# A helical minibinder on a Spirochaetes protein

The starting design is a 94-residue helical minibinder that lays its first, third and fourth helices against a cytoplasmic protein from Spirochaetes bacterium DG_61. All structures and outcomes described here are model predictions, and none has been tested by experiment.

Target sequence: MDFMWNLEKISVESYSGYKFHESPRAFTFGGKRYIVEEIIDRWYEGGLRSDAPIINYFRVLADDEREYLIRYDTYHDEWTMVIRRPRPGLKPD

Starting binder: DYDYLFDFFEDLIRARSITAEEAEEAIRILKEAVSILKKKSSKEALPFFIILKIALAKILNEAQKDREKFKEFRSEIIKLYLEIEDEIEKIRKQ

Computed backbone of the complex, before any changes:
Amino acid sequence: MDFMWNLEKISVESYSGYKFHESPRAFTFGGKRYIVEEIIDRWYEGGLRSDAPIINYFRVLADDEREYLIRYDTYHDEWTMVIRRPRPGLKPD
Amino acid sequence: DYDYLFDFFEDLIRARSITAEEAEEAIRILKEAVSILKKKSSKEALPFFIILKIALAKILNEAQKDREKFKEFRSEIIKLYLEIEDEIEKIRKQ
Repeated sequence: MDFMWNLEKISVESYSGYKFHESPRAFTFGGKRYIVEEIIDRWYEGGLRSDAPIINYFRVLADDEREYLIRYDTYHDEWTMVIRRPRPGLKPD
Repeated sequence: DYDYLFDFFEDLIRARSITAEEAEEAIRILKEAVSILKKKSSKEALPFFIILKIALAKILNEAQKDREKFKEFRSEIIKLYLEIEDEIEKIRKQ
């Protein structure tokens, strides 16, 4: 299988208020909006070095019945999705 | 050969909990993967270093939830995480 993992920018709607900025409610990917029905799992990275950002991970179930892994970079205020895509340059039409 | 890393990442990400035995095996796999990736071109290695760091962060979070269960592996987990961070930073500065 000729796939690779990418981090791709997404738009995320979180609950308003400081405490819920890290609780995704919906996200937009590929021009489609998905509603988060369940946060199945979460973890974080960072805090081991003062200059490294804290990244929050959420494995979510969306309203299309599929699971997605999304992450929030608390320093850059940026949401990305961990996604597997075919390697660049394979099978152009 | 990187195909085993896709399966490993999927299994680890989907796990609800990780036993001490599973963590020890995961650390062994990650160490070998880092050793191999350091010998590859930066362009080929970077996506894999990123997914390895994500997987290792999950193991570290499990280790912090149950400090006694992972007591023997905790410093090794941290060391490997920081090593991967250093490799990613080296590549991004090129």

Helix 1 lies over the target's Trp5 and reaches its Arg59. Helix 3 follows the target strand bearing Asp41, Trp43, Tyr44 and Glu45, and helix 4 meets the target loop containing Leu48 and Arg49.

Each step alters the current lead, initially the starting design, and is judged against it. Only improvements are carried forward. Swapped residues always belong to the binder, and their contact partners to the target.

## The Trp5 patch and the Glu45–Arg49 edge

The first step combines F9Q, I13K and D86L. Phe9 rests on Trp5, Ile13 touches Trp43 and Leu69 and makes a backbone hydrogen bond with Arg59, and Asp86 forms a salt bridge with Arg49. Predicted binding is reduced. Gln9 only grazes Trp5, Lys13 loses the hydrogen bond, and Leu86 has no stable partner. Polar side chains probably suit the greasy surface under helix 1 poorly.

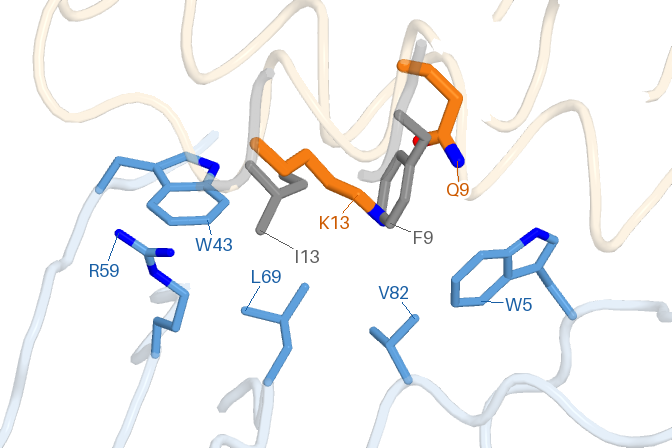
I13K and F9Q near Trp5, Trp43, Arg59 and Leu69, with old side chains gray, new ones orange and target residues blue. Here and below, any dashes link polar atoms that lie close in one sampled model; the description keeps to bonds found in a majority of the models.

Next come K53R, Y81F and D86E. Lys53 pairs with Glu45 and Asp86 with Arg49, while Tyr81 contacts Glu45 and Leu48 and hydrogen-bonds to Glu45 and the Gly46 backbone. The predicted effect is negative. Arg53 keeps its salt bridge but approaches Arg71, which may repel it. Phe81 lacks the hydrogen-bonding hydroxyl, and Glu86 lets go of Arg49.

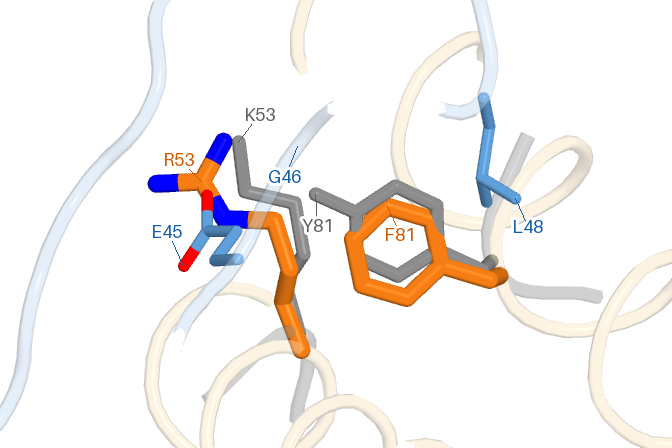
Y81F and K53R beside the target's Glu45, Gly46 and Leu48.

I51Y and L82D replace an isoleucine lying on Trp5 and a leucine against Leu48 and Arg49. The pair is predicted to weaken binding. Tyr51 still meets Trp5, but the binder's Phe6 loses Phe3 and Met4, perhaps displaced by the added bulk. Asp82 gives up nonpolar contact and hardly reaches Arg49.

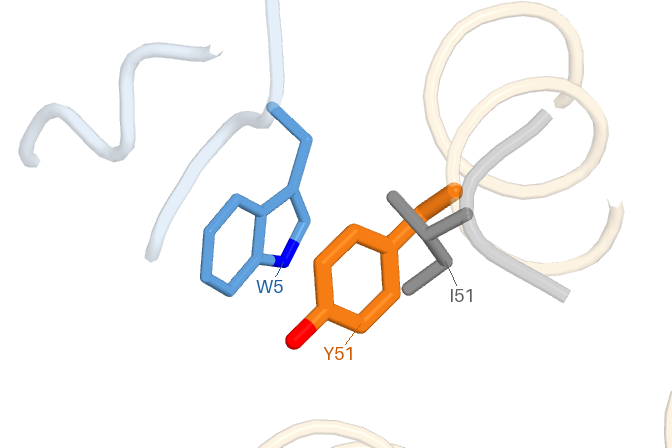
I51Y next to the target's Trp5.

Y81I and D86K act on the tyrosine bonded to Glu45 and Gly46 and the aspartate paired with Arg49. Predicted binding is essentially unchanged, and the current lead stays. Ile81 touches only Leu48, and Lys86 makes no lasting contact. These polar links of helix 4 therefore seem dispensable, which points suspicion at K53R in the second step.

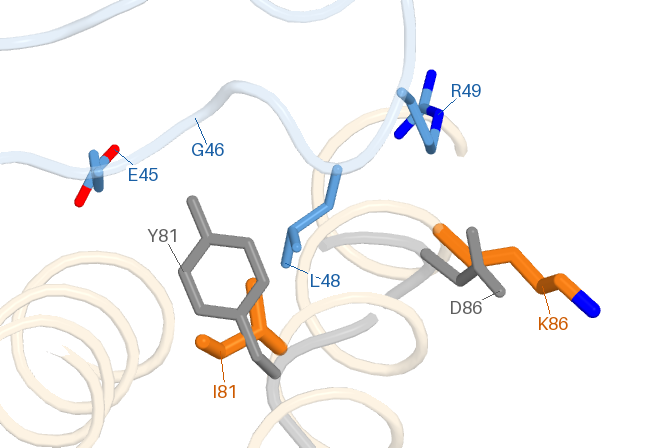
Y81I and D86K with the target's Glu45, Gly46, Leu48 and Arg49.

Y2A, K53N and Q64I follow. Tyr2 has no regular partner, Lys53 pairs with Glu45, and Gln64 hydrogen-bonds to Tyr44. The result is a predicted loss. Ala2 remains off the interface, while Asn53 and Ile64 merely brush their partners. Asparagine is short and uncharged, and isoleucine's side chain cannot hydrogen-bond, so either could contribute.

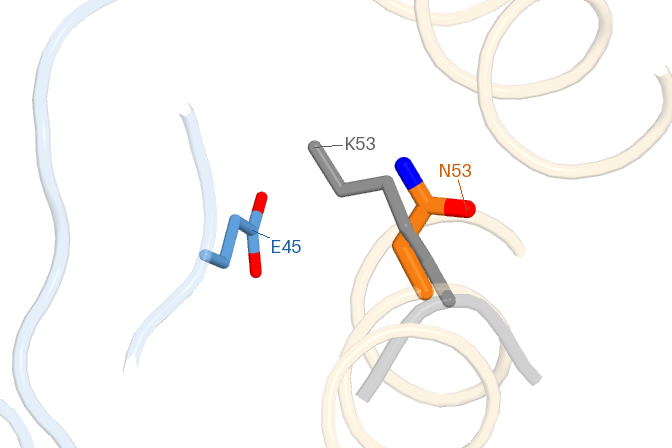
K53N opposite the target's Glu45.

Another step joins I13E, K53Y and L82Q, at residues touching Trp43, Leu69 and Arg59 (Ile13), Glu45 (Lys53), and Leu48 and Arg49 (Leu82). Predicted binding is sharply reduced, and the binder can no longer be placed reliably. Putting a charge on a hydrophobic patch while removing a salt bridge is a plausible cause, though no contacts are available to check it.

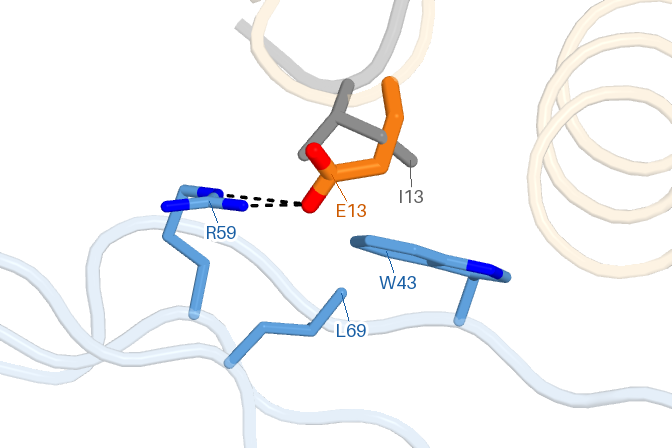
The I13E site among the target's Trp43, Arg59 and Leu69.

## The rim near Ile40 and Arg59

R16F changes a loop residue that skims Ile40, and K53H changes the partner of Glu45. Together they are predicted to diminish binding. Phe16 settles on Ile40, but His53 scarcely reaches Glu45, and the binder's Ile13 loses its bond to Arg59. The new packing apparently fails to compensate.

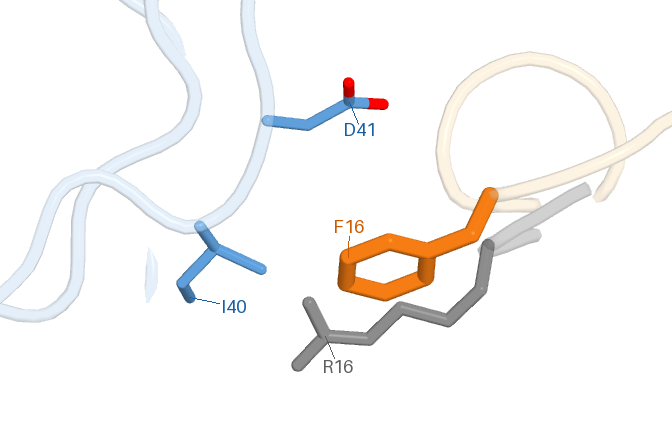
R16F near the target's Ile40 and Asp41.

R14L, R16G and Q64R alter Arg14, which pairs with Glu67, Arg16 near Ile40, and Gln64, bonded to Tyr44. Again there is a predicted loss. Leu14 trades the salt bridge for a backbone bond to Arg59, Gly16 makes little contact, and Arg64 still bonds to Tyr44. The binder's Ile13 and Asn61 lose their hydrogen bonds to Arg59 and the Tyr44 backbone, which may explain the cost.

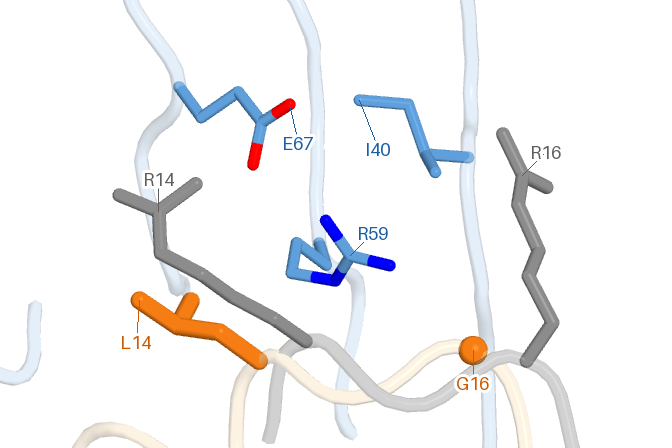
R14L and R16G with the target's Ile40, Arg59 and Glu67.

## Trp5 and the Asp41–Glu45 strand

F9W and P47F replace residues resting on Trp5 and Met4, respectively. The predicted effect is about neutral, so neither is kept. Trp9 spreads over Trp5, Leu69 and Val82, and Phe47 covers Trp5, Asn6 and Leu7. Large rings seem to fit here, but the wider coverage brings no evident benefit.

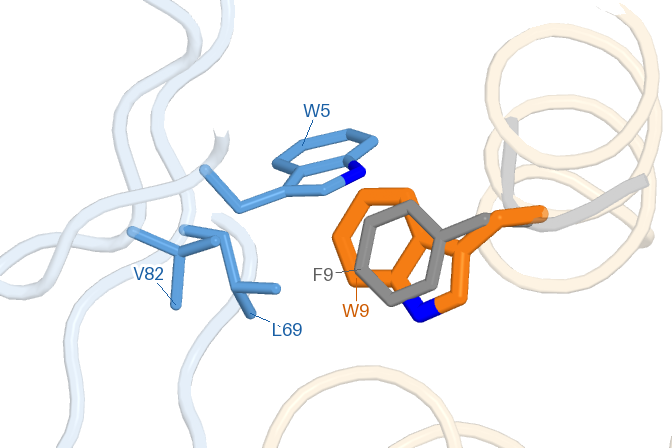
F9W with the target's Trp5, Leu69 and Val82.

F9I revisits the phenylalanine on Trp5, while K58V replaces a lysine that lies along Trp43 and pairs with Asp41. A large predicted loss follows, with no trustworthy bound arrangement. Valine has neither lysine's reach nor its charge, and isoleucine lacks a flat ring, so both swaps are suspect.

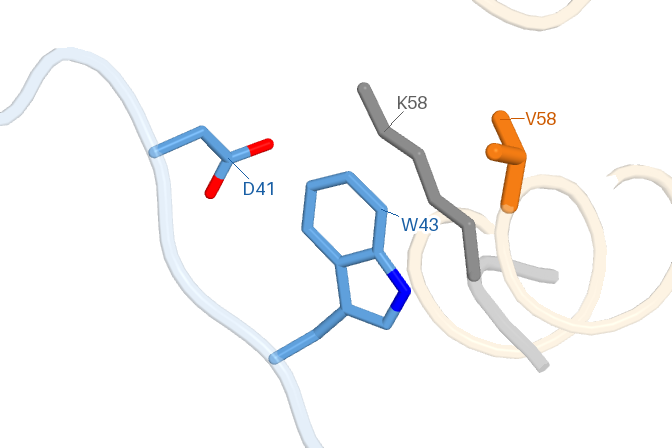
The K58V site beside the target's Asp41 and Trp43.

The next step is E10D, A15K and I51V. Glu10 and Ile51 both touch Trp5, and Ala15 grazes Asp41. Predicted binding is improved, and this becomes the current lead. Val51 keeps Trp5, Asp10 lies near Arg84, and Lys15 still only grazes Asp41. The binder's Phe9 gains Leu69, and its Ile13 and Arg14 press against Arg59. Shorter side chains may let helix 1 sit closer, although no single swap can be credited.

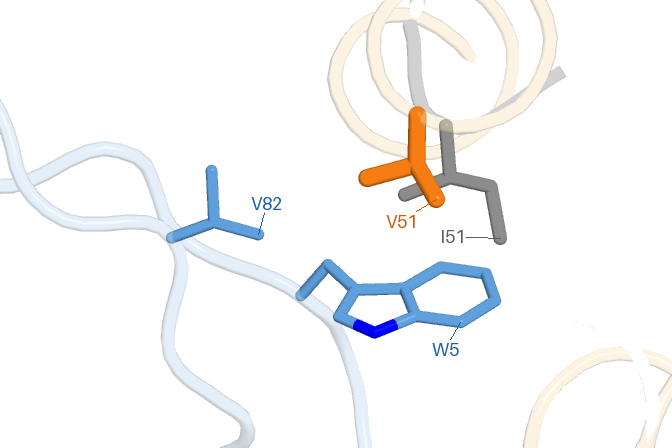
I51V near the target's Trp5 and Val82.

F48L, A57D and K58E alter Phe48 on Trp5, Ala57 against Glu45, and Lys58 at Asp41 and Trp43. They are predicted to weaken binding greatly, leaving the binder's position uncertain. Repulsion is the likely reason, since two new carboxylates would face an already acidic strand.

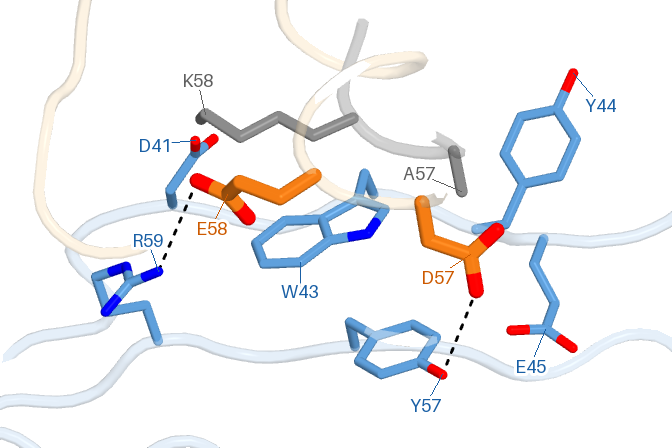
A57D and K58E along the target's Asp41, Trp43, Tyr44 and Glu45.

I13L and I54A come next. In the current lead, Ile13 contacts Trp43 and Arg59, and Ile54 touches Trp43 and Tyr57, with a backbone hydrogen bond to Trp43. The step yields a predicted gain, and both swaps are kept. Leu13 holds Trp43 and the backbone bond to Arg59, while Ala54 retains its own backbone bond and Tyr57. The binder's Asp7 now pairs with Arg84, and its Lys53 lies against Glu45. Less bulk at position 54 may allow a snugger fit.

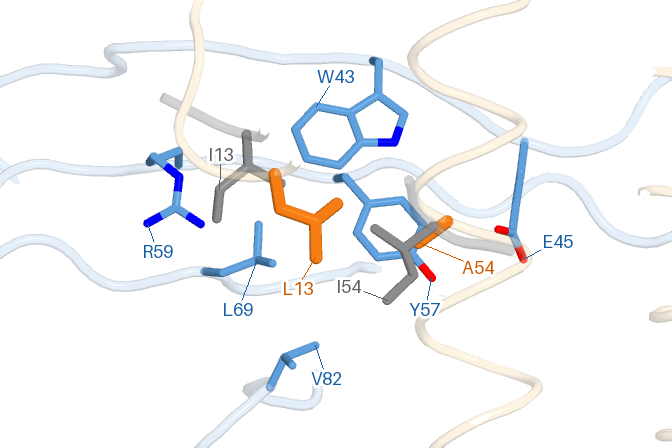
I54A and I13L among the target's Trp43, Glu45, Tyr57 and Arg59.

F48T, A57S and Q64E replace residues that touch Met4 and Trp5 (Phe48), Glu45 (Ala57) and Tyr44 (Gln64). The trio is predicted to boost binding and joins the current lead. Thr48 stays on Trp5, Ser57 on Glu45, and Glu64 keeps the hydrogen bond to Tyr44. The binder's Leu52 reaches Trp5, and its Ala54 adds a backbone bond to Glu45, suggesting that helix 3 seats more closely.

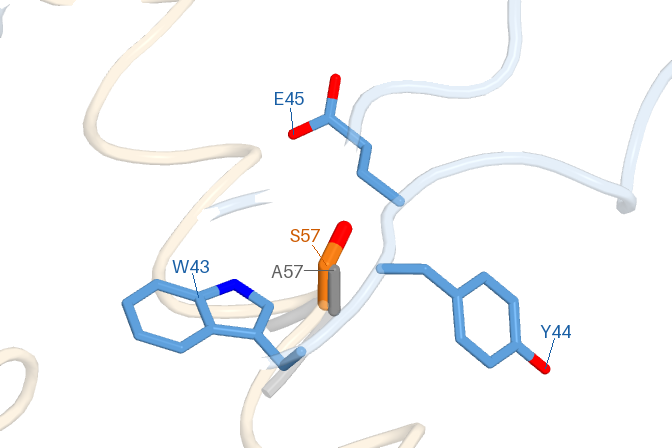
A57S beside the target's Trp43, Tyr44 and Glu45.

## Around Arg84, Trp43 and Tyr44

D10N and L13Q are tried together. By now Asp10 hydrogen-bonds to Trp5 and pairs with Arg84, while Leu13 meets Trp43 and Arg59. The predicted effect is negative. Gln13 keeps its contacts and adds a hydrogen bond to Arg59, but Asn10 disengages and the binder's Asp7 also loses Arg84. The missing charge probably matters, as may added polarity on Trp43.

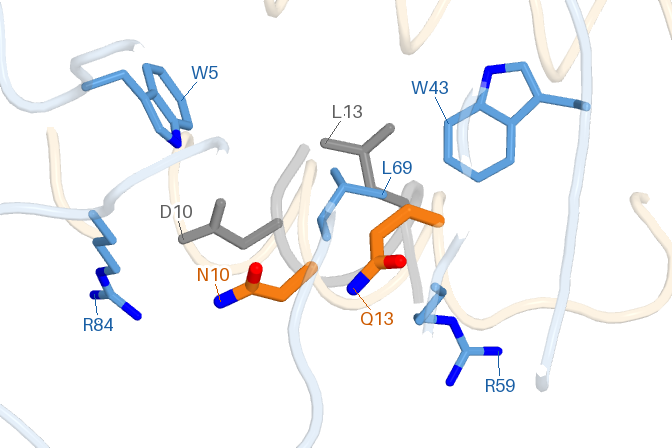
L13Q and D10N with the target's Trp5, Trp43, Arg59 and Arg84.

D10Q changes the same partner of Trp5 and Arg84, and A54V changes the alanine that touches Tyr57 and makes backbone bonds with Trp43 and Glu45. Predicted binding falls steeply. Gln10 barely reaches Trp5, and Val54 contacts Trp43 and Tyr57 without either backbone bond. Its branched side chain may hold the helix off the strand, compounding the lost salt bridge.

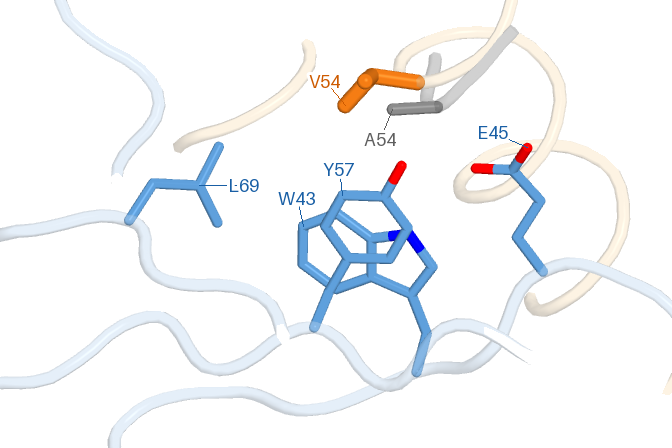
A54V among the target's Trp43, Glu45, Tyr57 and Leu69.

F6N and S57T replace a ring lying across Met4, Trp5 and Arg84 and a serine against Glu45. They are predicted to diminish binding. Asn6 offers only a hydrogen bond to Trp5, and Thr57 touches Trp43 as well as Glu45. The binder's Phe9 loses Trp5, and its Asp10 loses the hydrogen bond there, so Phe6 may help position helix 1.

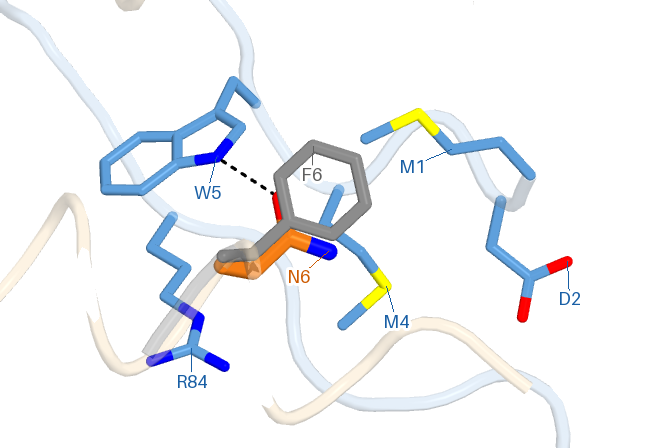
F6N near the target's Met4, Trp5 and Arg84.

Y2P, L60Y and N61M involve the unengaged Tyr2, Leu60 at the fringe of Leu48, and Asn61, which contacts Trp43 and Tyr44 and hydrogen-bonds to the Tyr44 backbone. The outcome is a large predicted loss. Pro2 stays uninvolved and Tyr60 rests on Leu48. Met61 keeps the packing but not the hydrogen bond, and the binder's Glu64 also loses Tyr44. Losing this polar anchoring is a likely cause, though not an isolated one.

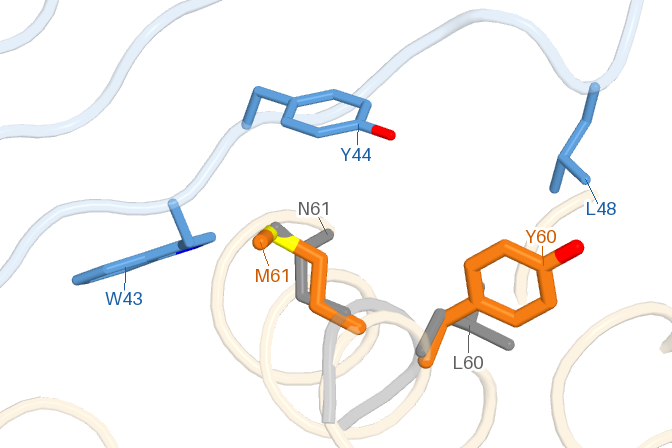
N61M and L60Y with the target's Trp43, Tyr44 and Leu48.

## The interface as a whole

The best design carries E10D, I13L, A15K, F48T, I51V, I54A, A57S and Q64E. It is predicted to bind far better than the starting design, with a confidently modelled interface.

Final binder: DYDYLFDFFDDLLRKRSITAEEAEEAIRILKEAVSILKKKSSKEALPTFIVLKAALSKILNEAEKDREKFKEFRSEIIKLYLEIEDEIEKIRKQ

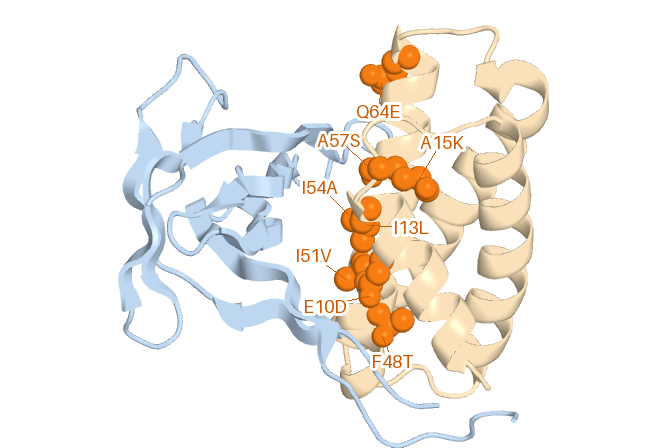
The final complex, with the target pale blue, the binder pale orange and side chains that differ from the start as orange spheres.

Because swaps came in groups, preferences at single positions are inferences. Around the target's Trp5, the predictions favor aromatic rings at binder positions 6 and 9 and compact side chains at 48 and 51. They also favor aspartates at 7 and 10 facing the target's Arg84, and leucine at 13 on its Trp43.

Along the target's Asp41–Glu45 strand, they favor binder lysines at 53 and 58 opposite the acids, with small residues, Ala54 and Ser57, between them. The binder's Asn61 and Glu64 supply hydrogen bonds to the target's Tyr44. On helix 4, leucine is preferred at 82, while positions 81 and 86 appear more tolerant.

The predictions argue against acids at binder positions 57 and 58, polar residues at 13, loss of the charge at 10, and added bulk at 51 or 54. Overall, they favor a close, charge-matched fit over larger side chains.